Client: The target is Nuclear receptor 2C2-associated protein: MDNHCRVSSVLQRDVKQFGKQFLFDKNEDTCWNSDQGSSQWITIEFPQNVWVSQIHIQFQGGFSSKACILEGCQKDEEFVKIADFYPEDTNAHQRFTFSEQSVHKLKITFTNSTDLFGRIIVYHLDLHGHK

The starting minibinder is: GKSFSLLIEDDKGKPIESGVEPVDEPEEGELEVDEEEEQELADAAEEQVRELFADADEEELEELVEKGRATVRFGYRGARNKRNRKAIYAMLLN

In silico complex, binder last:
Amino acid sequence: MDNHCRVSSVLQRDVKQFGKQFLFDKNEDTCWNSDQGSSQWITIEFPQNVWVSQIHIQFQGGFSSKACILEGCQKDEEFVKIADFYPEDTNAHQRFTFSEQSVHKLKITFTNSTDLFGRIIVYHLDLHGHK
Amino acid sequence: GKSFSLLIEDDKGKPIESGVEPVDEPEEGELEVDEEEEQELADAAEEQVRELFADADEEELEELVEKGRATVRFGYRGARNKRNRKAIYAMLLN
Repeated sequence: MDNHCRVSSVLQRDVKQFGKQFLFDKNEDTCWNSDQGSSQWITIEFPQNVWVSQIHIQFQGGFSSKACILEGCQKDEEFVKIADFYPEDTNAHQRFTFSEQSVHKLKITFTNSTDLFGRIIVYHLDLHGHK
Repeated sequence: GKSFSLLIEDDKGKPIESGVEPVDEPEEGELEVDEEEEQELADAAEEQVRELFADADEEELEELVEKGRATVRFGYRGARNKRNRKAIYAMLLN
């Protein structure tokens, strides 16, 4: 499955150590580290439309977001809001379920970082649904 | 129908079925706290905050410094392993 992921920033642009690939590698030792900034985000483009209904995410406590926006769209269309969700500031794996939506692209925006500099650390991200 | 992981596949390239496999529970941190290391990180956080908010008045600055130090201590103590502690270091001691 060939999914295209982008992130808003990577600490020091050091994608080798802190890049987006570490969101999906099932390795608890690796993570995406953003750089500083007031709004961090992740986008995912699927090779086909999918029905998405759940986010699974794990932050590093202290570098998480207390408020997040999930957006989605069809191919070549503007993002529209699907849901707000409100993680706890912990290292726990957290799941957020919403009414399933058919999308070609998704965007998660971290709108309320717990860190004064807006830095976000995510060890794990997955999206659940069906094709 | 069944729900599957849309991003993560097993060793055979098959999407993981979310309704069958449990999500990994977070391992509670068993790492010992090295107080000297934690203080070094907290001091680095203080320096970052003092630089970023140099124009704040004294009282506001001290509150921001304590928040910055507390954030780093929380992250340090919650880190699952030594590699994750190194990520926190990289954010602060760059």

Where do they meet?

Consultant: The binder's N-terminal loop runs along the target strand around Leu127, while its helices cover a region including target Phe63, Leu116, Phe117 and Tyr123. All structures and effects on binding here are computed judgments of a modelled interface, not measurements. Each variant is compared with the template, the best design so far.

Client: What does K67A do? Binder Lys67, in the second helix, rests against target Leu116.

Consultant: It is computed to be unfavorable. Alanine only grazes Leu116, probably because it lacks the long hydrocarbon stem that lets lysine cover a leucine.

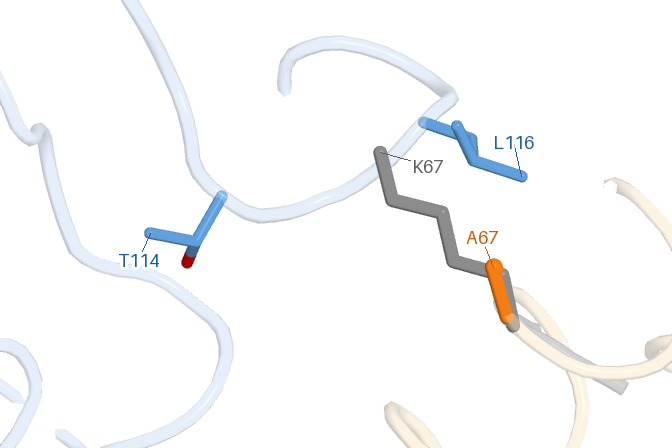
K67A near target Thr114 and Leu116, with the old side chain gray, the new one orange and target residues blue. Throughout, dashed lines are the polar contacts of just the one model drawn; only those that persist from model to model count as bonds in the text.

Client: And L6V with L92V? Binder Leu6 nestles among target Phe46, Val50, Val52 and Leu127, while binder Leu92, in the third helix, brushes target Arg119.

Consultant: The pair is predicted to be severely damaging. No reliable pose emerges, so there are no new contacts to read. Valine is shorter and less comfortable in a helix, so either edit could contribute.

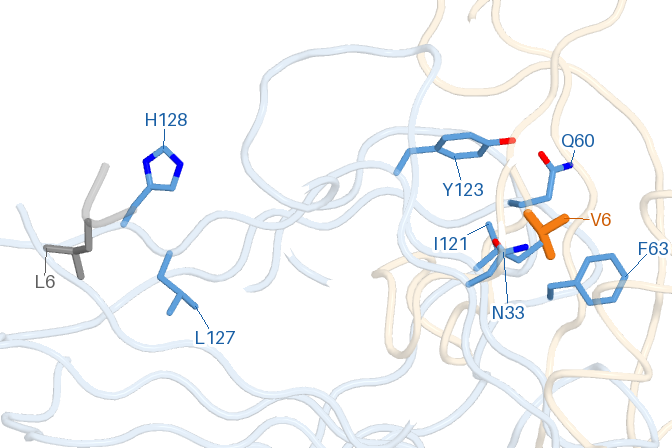
L6V laid onto the template's pose, with target residues including Leu127 and His128.

Client: What about A79L? Binder Ala79, in the loop before the third helix, lightly touches target Gln60 and Asn91.

Consultant: This variant is predicted to bind far more weakly, and the model cannot place it with confidence. The turn may have little room for anything larger than alanine.

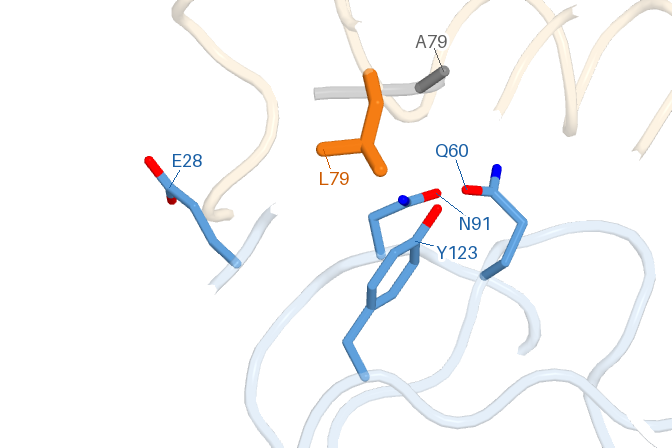
A79L beside target Glu28, Gln60, Asn91 and Tyr123.

Client: Suppose we combine L6I, V23I and N94E. Besides Leu6 in its pocket, that changes binder Val23, against target His93, and the terminal Asn94, which skims target Gln12.

Consultant: Expect sharply reduced affinity, again without a dependable pose. Isoleucine branches closer to the backbone than leucine and might fit the pocket poorly, but these edits cannot be separated.

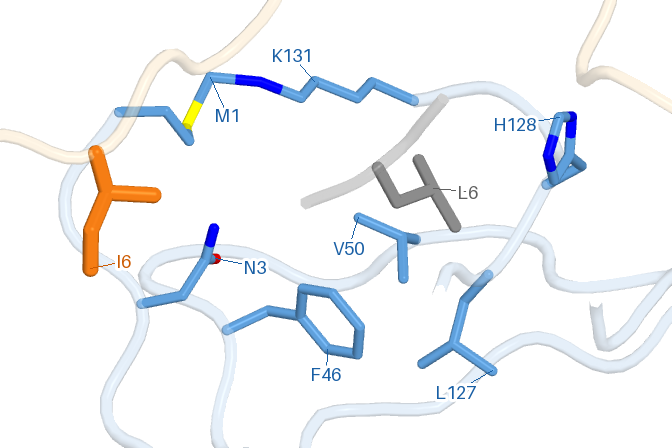
L6I on the template's pose, near target Phe46, Val50 and Leu127.

Client: How does N94R fare alone, given that faint contact with target Gln12?

Consultant: It is predicted to be damaging. The arginine finds no lasting partner, and the binder loses contacts from Gln48 to target Arg119, Val49 to target Phe117 and Ala90 to target Phe18. Why a terminal edit reaches so far is unclear.

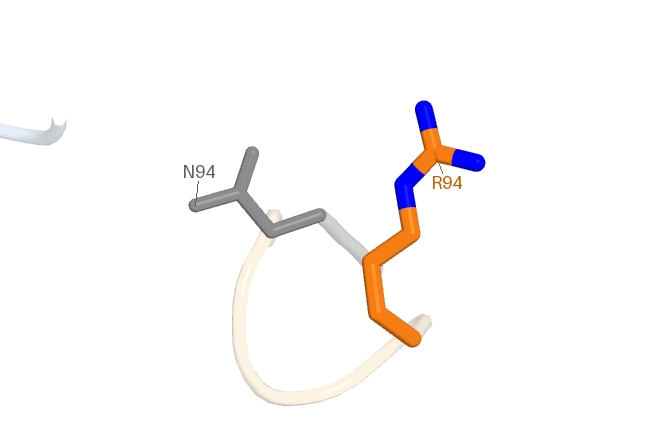
N94R with the old binder laid onto the new pose and no target residue close enough to draw.

Client: Take S3L, G19E and V23E, all in binder loops. Ser3 hydrogen-bonds to the backbone of target Gly129, Gly19 has no regular partner, and Val23 leans on target His93.

Consultant: Together they are computed to be highly unfavorable, and the pose becomes uncertain. Losing serine's hydroxyl, glycine's flexibility or valine's packing could each matter.

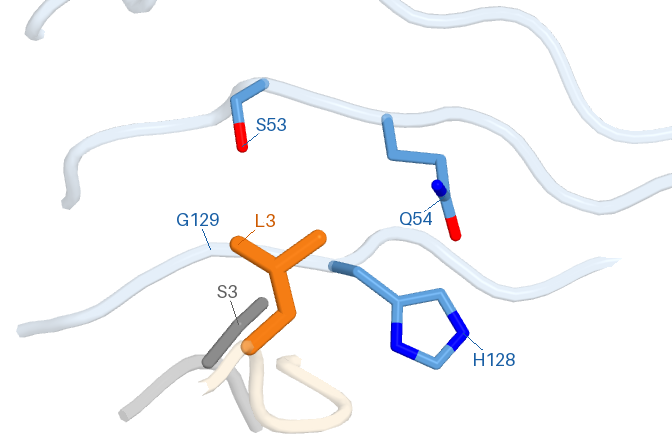
S3L near target Ser53, His128 and Gly129.

Client: What if V23E comes with P26H and N94Y? Binder Val23 and Pro26 lie against target His93 and Ala92, and Asn94 is near target Gln12.

Consultant: Weaker binding is predicted. None of the new side chains holds a steady contact. Binder Thr71 gains a hydrogen bond to the backbone of target Thr114, but binder Gln48 and Val49 lose their links to target Arg119 and Phe117. The losses plausibly outweigh the gains.

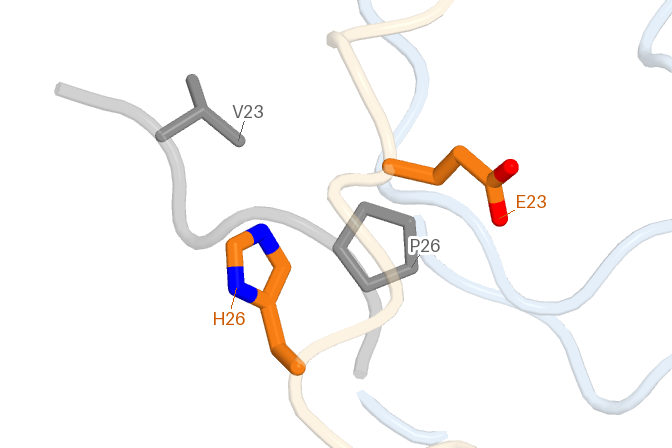
V23E and P26H with the old binder laid onto the new pose and no target residue within drawing range.

Client: And the charge reversal E25K? Binder Glu25 sits in a loop without consistently touching the target.

Consultant: It is predicted to be tolerated, with no real change, and is not kept. The lysine also stays unengaged, which probably explains why charge matters little here, although binder Ile88 slips off target Gln60.

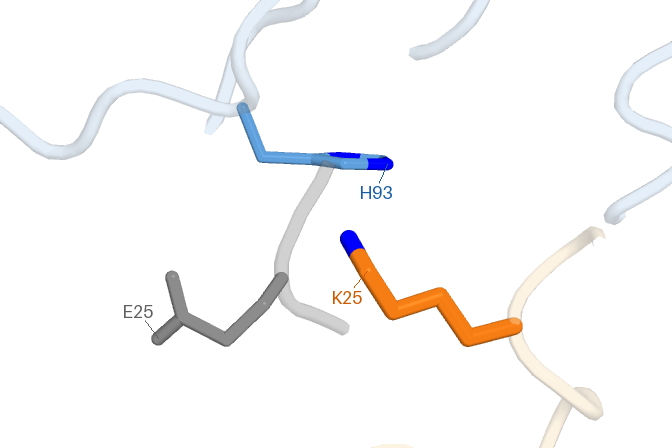
E25K near target His93, with the old binder laid onto the new pose.

Client: Consider L7Y, Q48F and R83Y. Binder Leu7 contacts target Phe24, Ile44 and Phe46. In the helices, binder Gln48 meets target Phe117 and hydrogen-bonds to target Arg119, and binder Arg83 lies against target Asp29.

Consultant: That combination is expected to reduce affinity drastically, and it yields no trustworthy pose. The rings may crowd fitted surfaces or sacrifice polar partners, but no edit can be singled out.

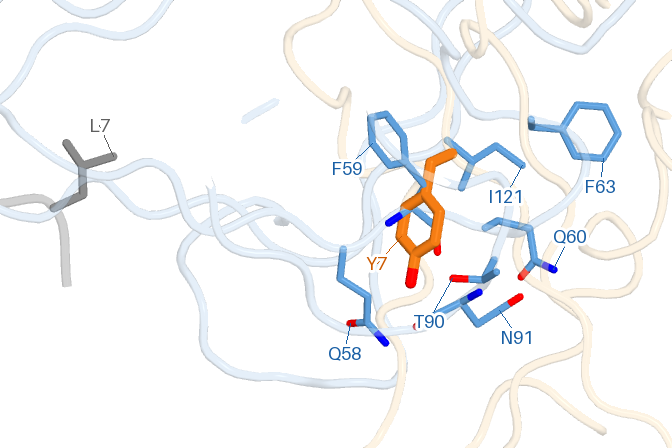
L7Y laid onto the template's pose, with target residues including Gln58, Gln60 and Phe63.

Client: What happens with L6V by itself? Besides filling its pocket, binder Leu6 makes backbone hydrogen bonds to target Asn3 and Leu127.

Consultant: It is computed to be unfavorable, though less so than with L92V, suggesting that edit adds harm. The pose shifts: valine now meets target Phe24, Ile44 and Leu127, while binder Ile8 reaches target Val50. Hydrogen bonds from binder Phe4 to target Gly129 and binder Ser5 to target Asp126 disappear. Leucine's reach appears to keep this segment aligned.

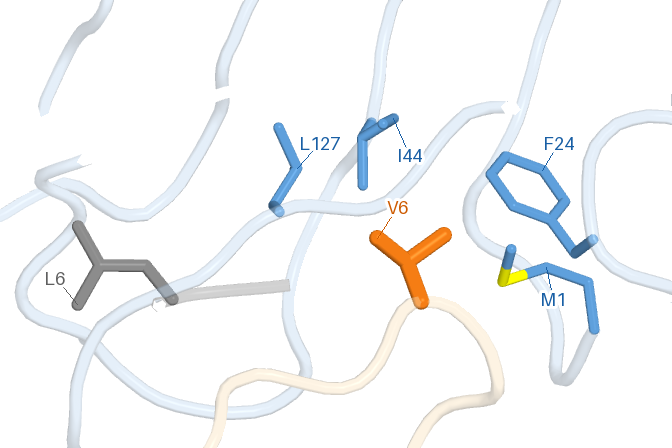
L6V among target Phe24, Ile44 and Leu127, with the old binder laid onto the new pose.

Client: How about F4Y with N84Q? Binder Phe4 pairs backbones with target Gly129. Binder Asn84, in the third helix, hydrogen-bonds to target Tyr123 and the backbone of target Glu28.

Consultant: Tighter binding is predicted, so this variant becomes the template. Binder Tyr4 keeps the backbone pairing. Binder Gln84 still engages both partners and adds a hydrogen bond to target Asn91. Glutamine's extra reach is a plausible explanation, though neither edit appears alone.

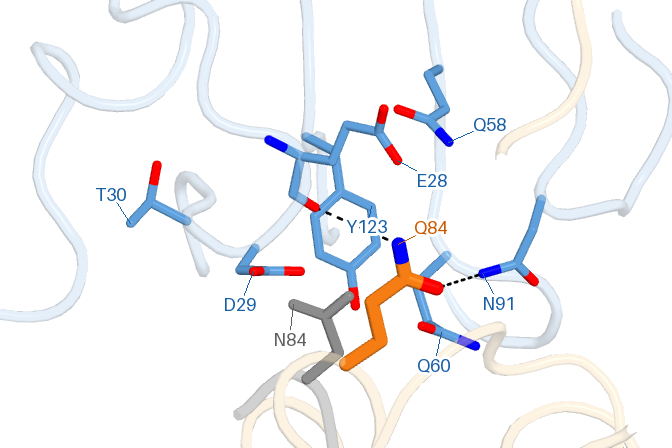
N84Q amid target Glu28, Asn91 and Tyr123.

Client: On that template, what does G78N do? Binder Gly78 ends the second helix and only just touches target Asn91.

Consultant: It is expected to enhance affinity and is carried forward. The asparagine's contact with Asn91 is equally faint, so contacts do not explain the gain. Asparagine often suits helix ends and might steady the turn.

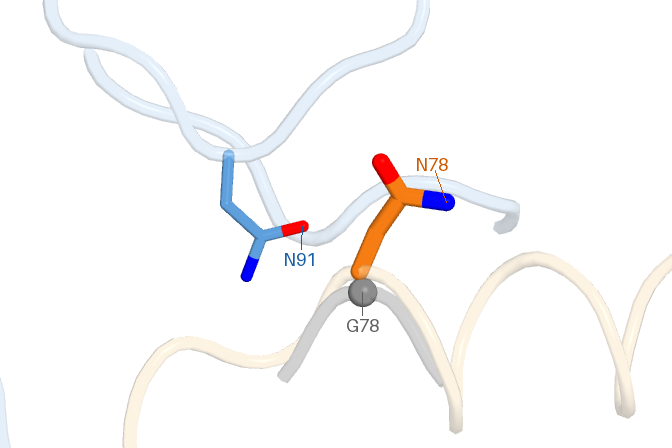
G78N next to target Asn91.

Client: Now S3L, G68E and I88L. Binder Ser3 bonds to target Gly129, binder Gly68 in the second helix grazes target Leu116, and binder Ile88 in the third rests on target Gln60 and Phe63.

Consultant: The set is predicted to be damaging. Binder Leu88 keeps the same partners, and binder Glu68 forms a salt bridge with target Arg119. However, binder Leu3 merely brushes target Asp2, the pose shifts, and hydrogen bonds to target Gly129, Asp126 and Asn3 are lost. Removing serine's hydroxyl may loosen that segment, but this is an inference.

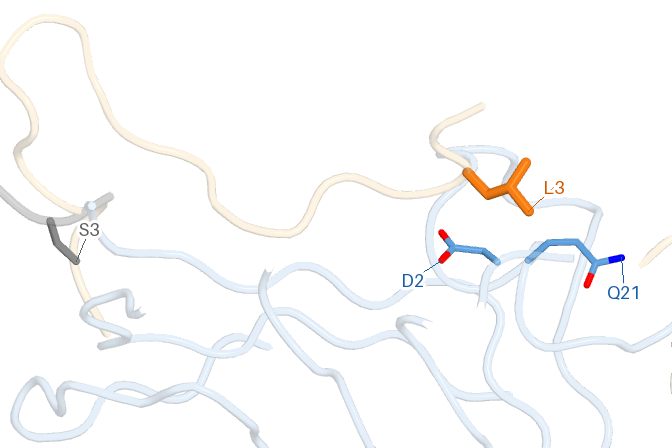
S3L near target Asp2 and Gln21, with the old binder laid onto the new pose.

Client: And G68E with V20D and F74K? Binder Gly68 skims target Leu116, binder Val20 in the long loop has no steady partner, and binder Phe74 in the second helix covers target Gly61 and Asp89.

Consultant: This is predicted to be advantageous, and all three edits enter the template. Binder Glu68 again bridges to target Arg119, lies against target Phe117 and hydrogen-bonds to the backbone of target Leu116, despite the like charge of target Asp115 nearby. Binder Val49 and Phe53 take over from Lys67 against that leucine. Binder Asp20 stays free, and binder Lys74 hardly reaches target Asp89. The glutamate is the likeliest contributor, but it is never isolated and its companions evidently matter.

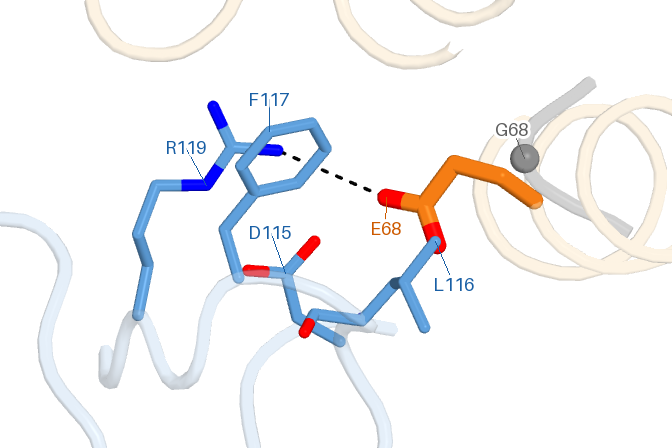
G68E with target Asp115, Leu116, Phe117 and Arg119.

Client: What about D24L? Binder Asp24, in the long loop, lies against target Glu28, another negative charge.

Consultant: The edit is predicted to be tolerated, leaving binding about the same, and the template stays. Leucine makes no lasting contact, so any relief from repulsion may be offset by lost packing.

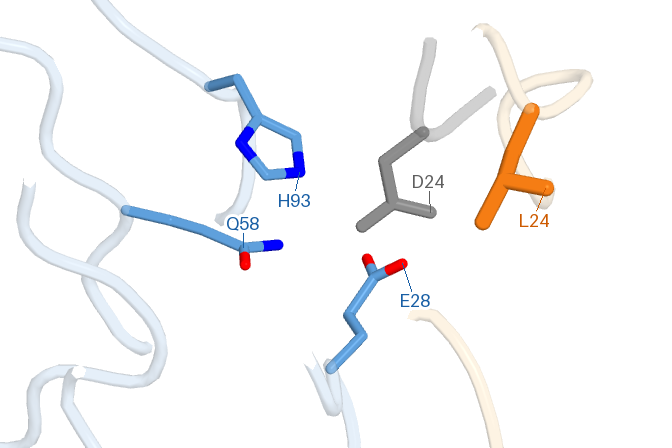
D24L near target Glu28, Gln58 and His93.

Client: Then A79D, where binder Ala79 lightly touches target Gln60 and Asn91?

Consultant: Much weaker binding is predicted. Aspartate touches the same residues just as lightly, and binder Asn78 gains a hydrogen bond to the backbone of target Asp89. But binder Arg80, Asn81 and Gln84 lose polar links to target Glu28 and Asp29. Charge repulsion may contribute, yet uncharged leucine also fares badly, so limited room is the simpler shared explanation.

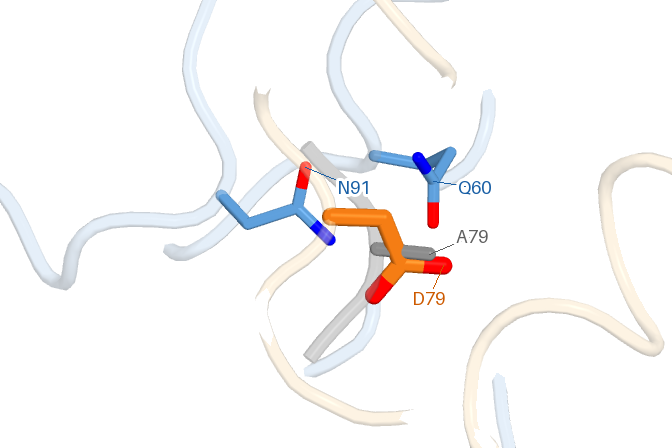
A79D beside target Gln60 and Asn91.

Client: And E9P? Binder Glu9, in the N-terminal loop, hydrogen-bonds through its backbone to target Lys26.

Consultant: It is computed to be neutral and is not adopted. Proline preserves that bond, presumably because it uses the backbone carbonyl and needs no particular side chain.

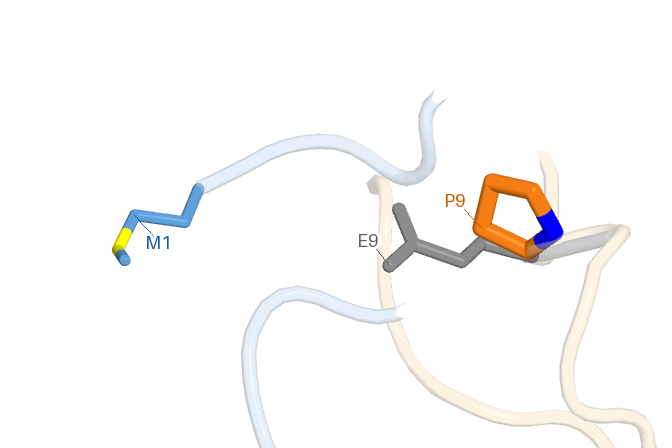
E9P near target Met1.

Client: Which design comes out best overall?

Consultant: The one carrying F4Y, V20D, G68E, F74K, G78N and N84Q. It has a confidently modelled interface and is predicted to bind far more tightly than the start. Its sequence is: GKSYSLLIEDDKGKPIESGDEPVDEPEEGELEVDEEEEQELADAAEEQVRELFADADEEELEELVEKERATVRKGYRNARNKRQRKAIYAMLLN

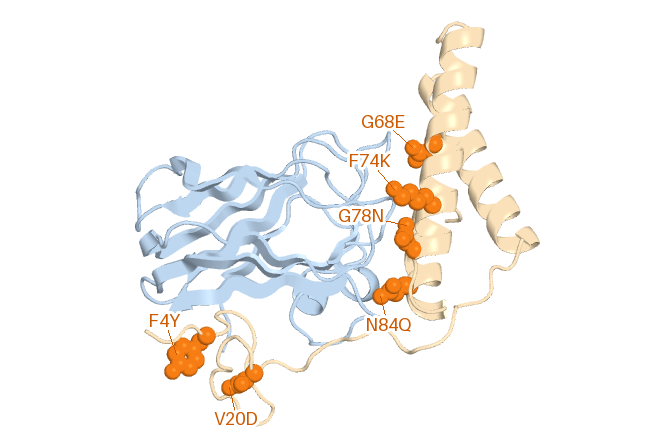
The final complex, with the target pale blue, the binder pale orange and side chains that differ from the start as orange spheres.

Client: So what does this target want from a binder?

Consultant: The predictions favor an extended segment along the target's Asp126 to Gly129, with binder Leu6 and Leu7 in the neighboring hydrophobic patch and Ser3 and Ser5 supplying hydrogen bonds. They favor nonpolar cover for target Leu116 and Phe117, from binder Val49, Leu52, Phe53 and Leu64, with Glu68 facing target Arg119. Across the target's acidic Glu28 and Asp29 they favor cationic or amide side chains, namely binder Arg80, Asn81, Arg83 and Gln84. Binder Ile88 and Met91 provide nonpolar packing on target Phe63, and asparagine is preferred to glycine at binder position 78.

The predictions argue against shortening binder Leu6, enlarging Ala79, placing arginine at 94, or trimming Lys67 while it covers target Leu116. Leucine at binder position 3 is suspect, though only seen in combinations. Binder positions 9, 24 and 25 accept the substitutions tried, without predicted gain.